The target is an mRNA interferase from Bacillota.

Target sequence: MSDCVMRGDIFYASLNHGIGSEQRGYRPVLIIQNNMGNKFSPTVIVAVITGKVHYKARLPTHCLLNLSPTLSIPSMVLLEQIITIDKRRLKKYAGRISEEEIILINKALSVSLGLEGL

Starting binder: SEDEMIDDLHVELNIADDKDDVAAMIRIGKELLAKLKRKIRVEGPDDIVEDDIAYYEELLARLQ

A model of the two together, with the target as the first chain:
């Protein structure tokens, strides 16, 4: 179970060495790395998830999640907060986003990374 | 297991933080620090556990 990390999975992760207050803490993260990398790399690329949705601006890089049973409060993925972490920092599995949510995540990533000509 | 209890406390603290429940953060943070420090004493050094300890000590200092 813990060896199978897939793009679209949500894990709680220890980010206590990160930069910026929103990246630090023990918090849920979304796996955004391709699955070849997920299989063979000792690291994963993740996006930070926050439950502080009421205080966040609605940016094109922010995606609301429909995973309330898995994350106990409404949550938002921040696609501008992308980090690479050691797989050992991934802890409790928290669920998986839907295929519809993957489409929204991909668009938000493209905006964040300037792939849409923004 | 002790590791599962630590993971659950981490999650509970994150939920408390998301709700701005400072009293819960202090209570859970103190319990979590005690368990993490015990883990280091029993199992030996671990860089991720040490990062967690340092972060929660800094957090509790700011909240109190």
């Amino acid at each position: 179970m813990s060896d199978c990390v897939m793009r679209g999975d949500i894990f709680y992760a220890s980010l206590n060495h990160g930069i910026g207050s929103e990246q630090r803490g023990y918090r849920p993260v979304l796996i955004i790395q391709n699955n070849m990398g997920n299989k063979f790399s000792p690291t994963v690329i993740v996006a930070v998830i926050t439950g502080k949705v009421h205080y966040k601006a609605r940016l094109p890089t922010h995606c609301l999640l429909n995973l309330s049973p898995t994350l106990s409060i409404p949550s938002m993925v921040l696609l501008e907060q992308i980090i690479t972490i050691d797989k050992r920092r991934l802890k409790k599995y928290a669920g998986r986003i839907s295929e519809e949510e993957i489409i929204l995540i991909n668009k938000a990533l493209s905006v964040s990374l300037g792939l849409e000509g923004l | 297991s002790e590791d599962e209890m630590i993971d659950d406390l981490h999650v509970e603290l994150n939920i408390a933080d998301d709700k701005d429940d400072v009293a819960a953060m202090i209570r859970i943070g103190k319990e979590l620090l005690a368990k993490l420090k015990r883990k280091i004493r029993v199992e030996g050094p671990d860089d991720i556990v040490e990062d967690d300890i340092a972060y929660y000590e800094e957090l509790l200092a700011r909240l109190q």

Every structure here is predicted, and every verdict on binding is drawn from those predictions rather than from measurement.

## Trial 1: H10Y+Y55W

Problem: In the binder's first helix, His10 rests against target Tyr26, while in its third helix, Tyr55 lies against target Asn16, Arg24 and Gly25. What do the larger rings of H10Y+Y55W do?

Solution: They are predicted to diminish binding sharply, so the starting design remains the current lead. The model cannot place this binder reliably, leaving no contacts to interpret and neither edit singled out.

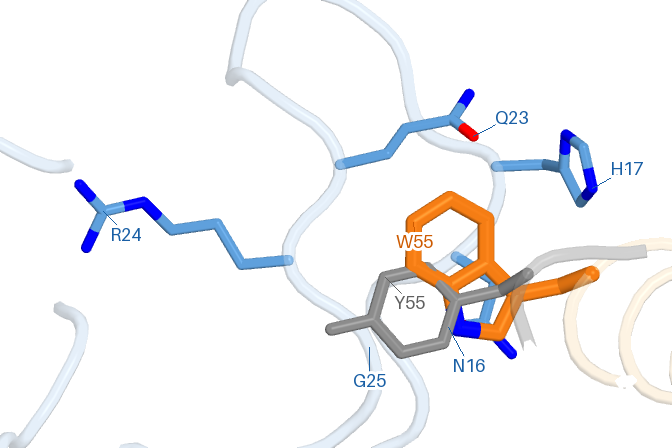
Y55W near target Asn16, His17, Arg24 and Gly25, with the old side chain gray, the new one orange and target residues blue. In every panel, a dashed line is a polar contact in that particular model; a bond that most other predictions lack is treated as absent in the text.

## Trial 2: N14Y

Problem: Binder Asn14, in the first helix, touches target Tyr12 and hydrogen-bonds to the backbone of target Tyr26. How does N14Y fare?

Solution: It is predicted to boost binding and joins the current lead. Tyr14 contacts target Tyr12, Arg27, Pro28 and Ile73 and hydrogen-bonds to the Gly51 backbone. Binder Asp18 trades contact with target Gly51 for a hydrogen bond to the Lys52 backbone, and binder Asp47 loses its salt bridge to target Arg88. The ring probably covers more surface while its hydroxyl provides an anchor.

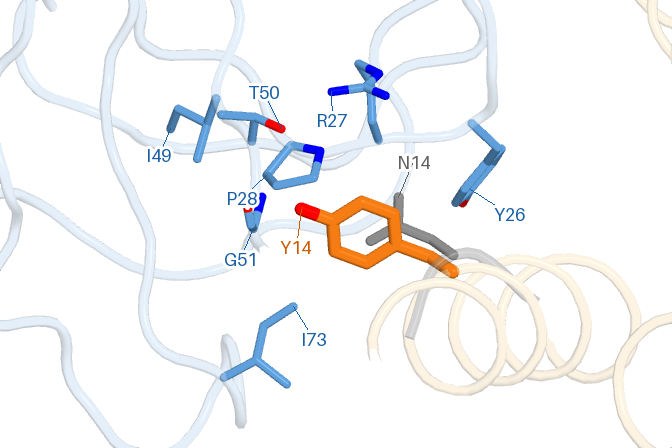
N14Y among target Tyr26, Arg27, Pro28, Gly51 and Ile73.

## Trial 3: Y14K+I48Q

Problem: Binder Tyr14 reaches from target Tyr12 to Gly51, and binder Ile48, in the third helix, leans on target Arg88 and Arg89. What follows from Y14K+I48Q?

Solution: The pair is predicted to be very damaging. Lys14 keeps some packing but brings a positive charge near target Arg27, while Gln48 leaves its two arginines to hydrogen-bond with target Lys91. Repulsion and lost packing may both contribute.

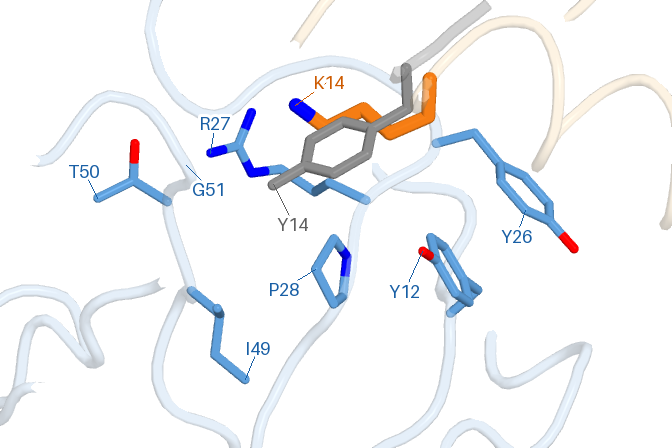
Y14K beside target Tyr12, Arg27, Pro28 and Gly51.

## Trial 4: D17N+E58K

Problem: Binder Asp17, in the first helix, grazes target Lys52, and binder Glu58, in the third, forms a salt bridge with target Arg24. Do the charge changes of D17N+E58K matter?

Solution: They are predicted to be tolerated, with no real gain, and the current lead stands. Asn17 still only grazes the lysine, Lys58 has no stable partner, and binder Tyr55 loses contact with target Arg24. The salt bridge apparently contributes little.

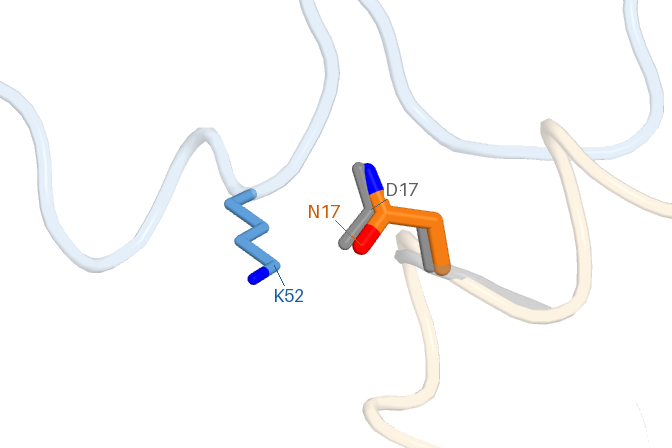
D17N near target Lys52.

## Trial 5: Y14N+D18N

Problem: Binder Tyr14 and Asp18, a helical turn apart, both touch target Ile73 and hydrogen-bond to the target backbone at Gly51 and Lys52, respectively. What does Y14N+D18N do?

Solution: This design is less likely to bind, by the model. Asn14 returns to its original contacts, Asn18 sits against target Gly51 and Ile73, and binder Asp7 loses a hydrogen bond to target Tyr26. Giving up the ring is the likely cost.

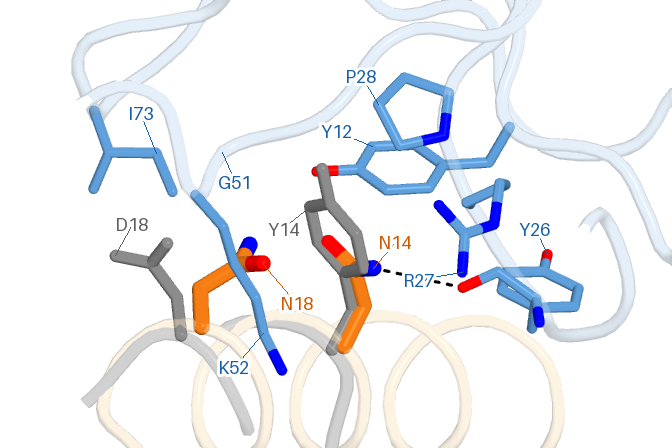
Y14N+D18N with target Tyr12, Tyr26, Gly51, Lys52 and Ile73.

## Trial 6: H10M+Y14N

Problem: Binder His10 lies against target Tyr26, and binder Tyr14 against target Tyr12, Arg27, Pro28 and Ile73. How does H10M+Y14N compare with the current lead?

Solution: It is predicted to diminish binding greatly. Met10 still touches target Tyr26, and Asn14 engages target Tyr26 and Arg27, but the hydrogen bonds from binder Asp7 and Asp18 disappear. Binder Asp47 regains its salt bridge, apparently too little compensation. The two edits' shares remain uncertain.

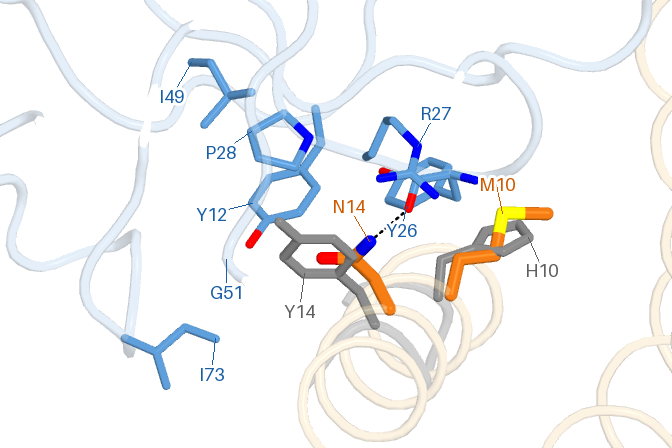
H10M+Y14N with target Tyr12, Tyr26, Arg27 and Pro28.

## Trial 7: Y14A

Problem: Binder Tyr14 covers the patch around target Pro28. What happens when Y14A leaves a methyl group there?

Solution: The edit is predicted to be severely damaging. Ala14 merely brushes target Tyr12, Tyr26 and Arg27. Binder Asp18 finds a salt bridge to target Arg27 and a hydrogen bond to the Gly51 backbone, but these seem unable to replace the tyrosine.

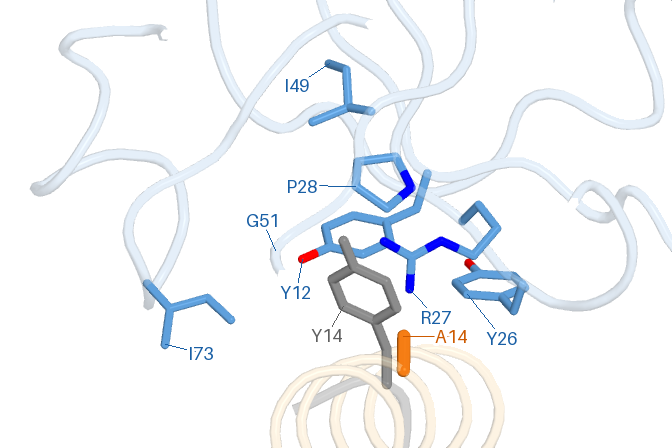
Y14A near target Tyr12, Tyr26, Arg27 and Pro28.

## Trial 8: V11W

Problem: Binder Val11, in the first helix, sits against target Tyr12. What comes of adding bulk with V11W?

Solution: By the model, the design is far less likely to bind. Trp11 touches target Tyr12 and reaches target Leu71, but binder Tyr14 loses its own contact with Tyr12. The large indole may disturb its neighbor's fit.

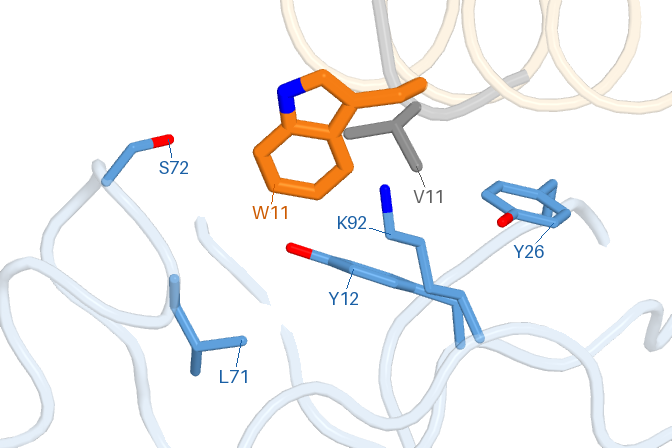
V11W among target Tyr12, Tyr26, Leu71 and Lys92.

## Trial 9: D17T+D20Q

Problem: Target Lys52 is lightly touched by binder Asp17 and forms a salt bridge with binder Asp20, in the loop after the first helix. What is the effect of D17T+D20Q?

Solution: The pair is predicted to diminish binding. Neither new residue holds a target contact, and binder Asp7 and Asp18 lose their hydrogen bonds. Since neutralizing Asp17 is tolerated in trial 4, the Asp20 salt bridge is probably the greater loss.

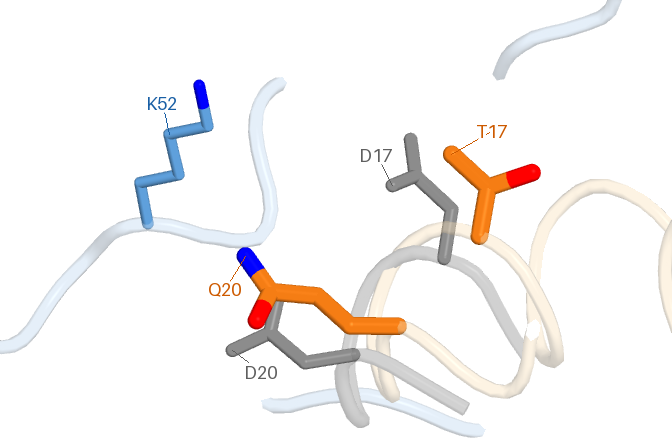
D17T+D20Q near target Lys52.

## Trial 10: Y14F+E58Q

Problem: Binder Tyr14 hydrogen-bonds to the backbone of target Gly51, and binder Glu58 pairs with target Arg24. Y14F+E58Q removes a hydroxyl and a charge, with what result?

Solution: The change is predicted to be highly damaging. Phe14 keeps the ring's packing but lacks the hydrogen bond, Gln58 only skims target Arg24, and binder Asp7 loses its bond to target Tyr26. Because position 58 accepts lysine in trial 4, suspicion falls on the missing hydroxyl, though it is not tested alone.

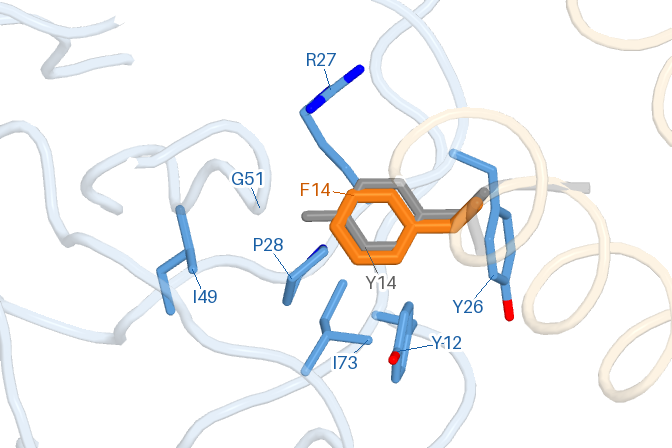
Y14F beside target Tyr12, Arg27, Pro28, Gly51 and Ile73.

## Trial 11: Y14Q

Problem: Binder Tyr14 combines packing around target Pro28 with a hydrogen bond to target Gly51. How does the flexible amide of Y14Q do?

Solution: It is predicted to diminish binding steeply. Gln14 touches only target Tyr26, and binder Asp18 loses its bond to target Lys52. Glutamine probably lacks the breadth and reach for this site.

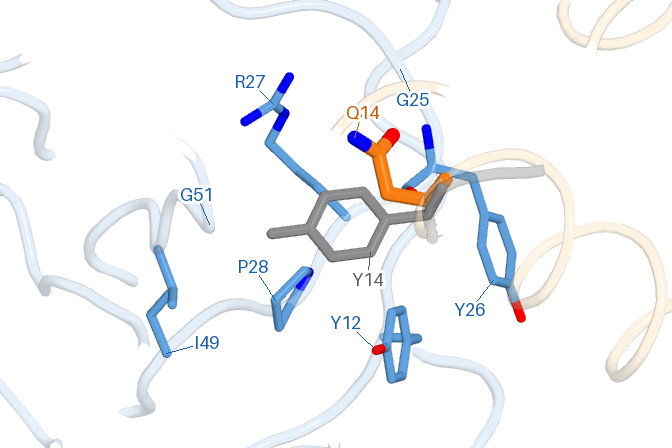
Y14Q with target Tyr12, Tyr26, Pro28 and Gly51.

## Trial 12: Y14H

Problem: The ring of binder Tyr14 extends to target Ile73 and Gly51. What about a smaller polar ring, Y14H?

Solution: The model makes this design much less likely to bind. His14 keeps target Tyr12, Arg27 and Pro28 but misses Ile73, and bonds to the target backbone at Tyr26 instead of Gly51. Histidine appears too short to do tyrosine's job.

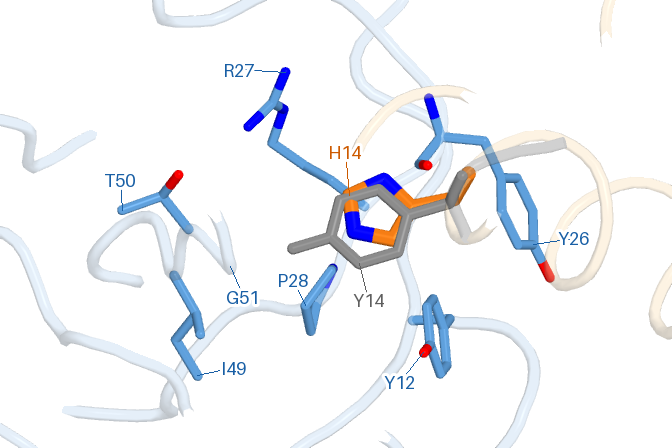
Y14H among target Tyr12, Tyr26, Arg27, Pro28 and Gly51.

## Trial 13: V11M+I15N

Problem: In the binder's first helix, Val11 contacts target Tyr12 and Ile15 just reaches target Ser72. What does V11M+I15N bring?

Solution: The combination is predicted to be damaging. Met11 spreads across target Tyr12, Tyr26 and Lys92, and Asn15 hydrogen-bonds to target Ser72, while binder Asp7 loses its bond to target Tyr26. That loss may matter, but the contacts give no clear explanation.

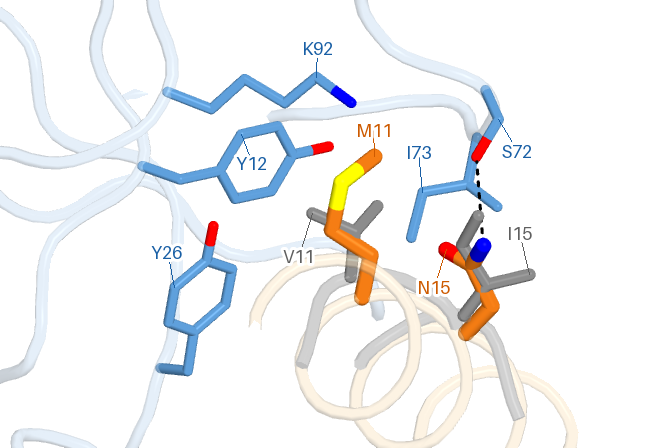
V11M+I15N with target Tyr12, Tyr26, Ser72 and Lys92.

## Trial 14: D18S+D52E

Problem: Binder Asp18 touches target Ile73 and bonds to the Lys52 backbone. Binder Asp52, in the third helix, hydrogen-bonds to target Ser14 and Asn16. How does D18S+D52E fare?

Solution: It is predicted to be advantageous, and both edits enter the current lead. Ser18 nestles against target Gly51, while Glu52 drops target Asn16 but both touches and hydrogen-bonds to target Ser14. Binder Asp20 gains a hydrogen bond to the target's Tyr55. A closer fit at either site could be responsible.

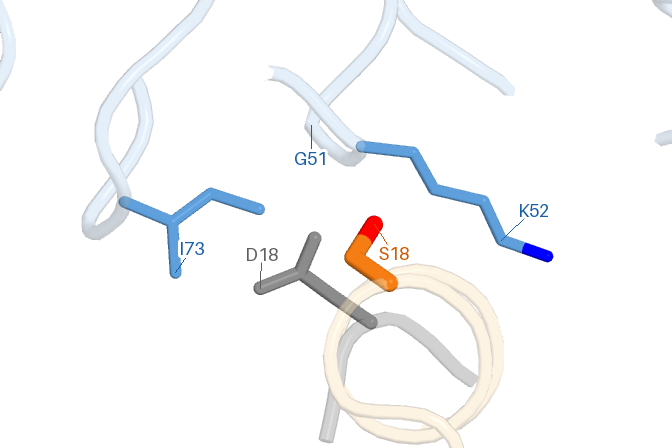
D18S near target Gly51, Lys52 and Ile73.

## Trial 15: L13A+I28L

Problem: Neither binder Leu13, in the first helix, nor binder Ile28, in the second, makes lasting contact with the target. Does L13A+I28L make a difference?

Solution: The pair is predicted to boost binding and is carried into the current lead. Neither new residue engages the target, although binder Asp7 now lies against target Tyr26. The helices may settle differently, but direct contacts do not explain the gain.

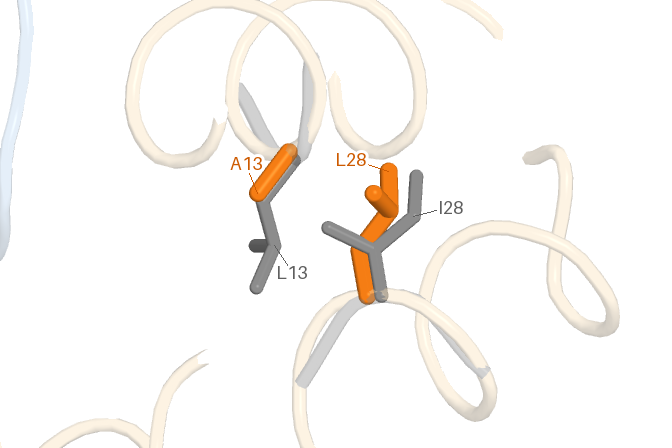
L13A+I28L, with no target residue near enough to draw.

## Trial 16: D8N

Problem: Binder Asp8, in the first helix, forms a salt bridge with target Lys92. What if D8N removes the charge?

Solution: Predicted binding is essentially unchanged, and the current lead keeps Asp8. Asn8 hydrogen-bonds to the same lysine, suggesting that a neutral polar partner suffices.

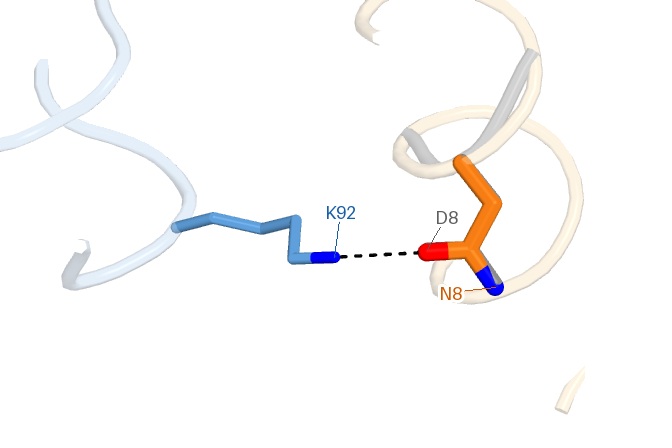
D8N beside target Lys92.

## Trial 17: E58S

Problem: Binder Glu58 still pairs with target Arg24. What does E58S do on its own?

Solution: It is predicted to be tolerated, about level with the current lead, and is not kept. Ser58 loses the salt bridge and only brushes target His17. This charge pair seems dispensable, perhaps because water competes for both partners.

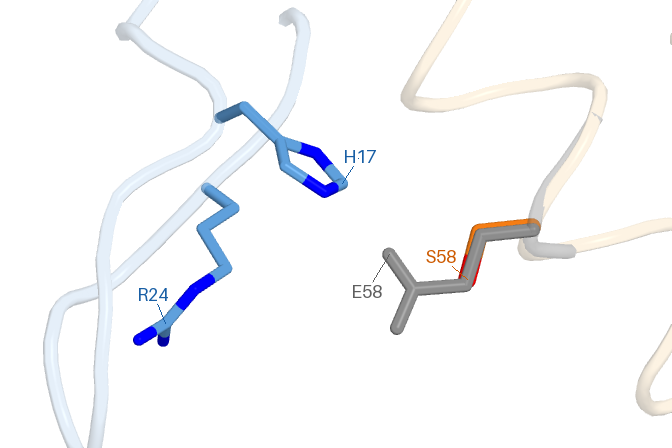
E58S near target His17 and Arg24.

## Trial 18: V11A+E52D

Problem: Binder Val11 rests on target Tyr12, and binder Glu52 touches and hydrogen-bonds to target Ser14. What happens when V11A+E52D shortens both?

Solution: The design is less likely to bind, by the model. Ala11 still meets target Tyr12, and Asp52 keeps the hydrogen bond without the packing. Binder Asp7 lets go of target Tyr26. Thinner packing at either position could account for the decline.

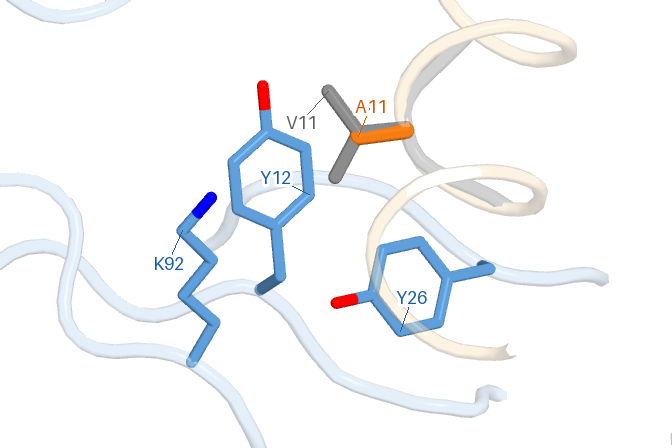
V11A with target Tyr12, Tyr26 and Lys92.

## What the predictions favor

The best design carries N14Y+D18S+D52E+L13A+I28L. Its interface is modelled with confidence, and it is predicted to be far more likely to bind than the starting design.

Final binder: SEDEMIDDLHVEAYIADSKDDVAAMIRLGKELLAKLKRKIRVEGPDDIVEDEIAYYEELLARLQ

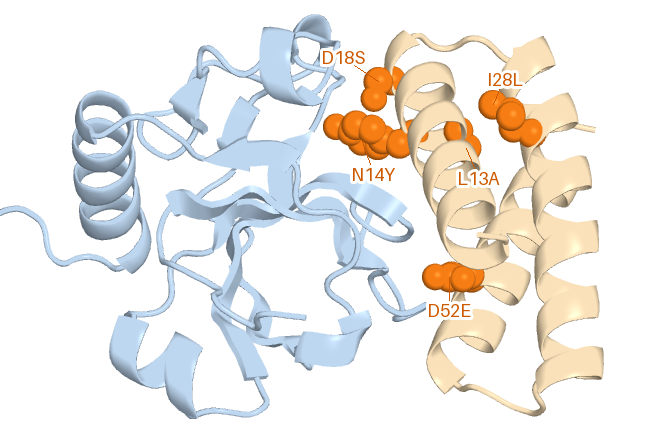
The whole final complex, with the target pale blue, the binder pale orange and side chains that differ from the start as orange spheres.

Above all, the predictions favor tyrosine at binder position 14, with its ring against target Arg27, Pro28 and Ile73 and a hydrogen bond to the Gly51 backbone. Every variant replacing it fares worse. Nearby, the favored binder has a medium-sized hydrophobic Val11 on target Tyr12, Asp7 and His10 on target Tyr26, a small Ser18 against target Gly51, and an acidic Asp20 facing target Lys52.

In the binder's third helix, Ile48 lies against target Arg88 and Arg89, Asp51 pairs with target Arg89, Glu52 bonds to target Ser14, and Tyr55 covers target Arg24 and Gly25, though none is tested alone. Binder positions 8 and 58 can each lose their charge with little predicted effect, while Ala13 and Leu28 are favored together despite lying off the interface.

The predictions argue against tryptophan at binder position 11 and, from paired edits only, against removing the acid at 20 or enlarging the rings at 10 and 55 together.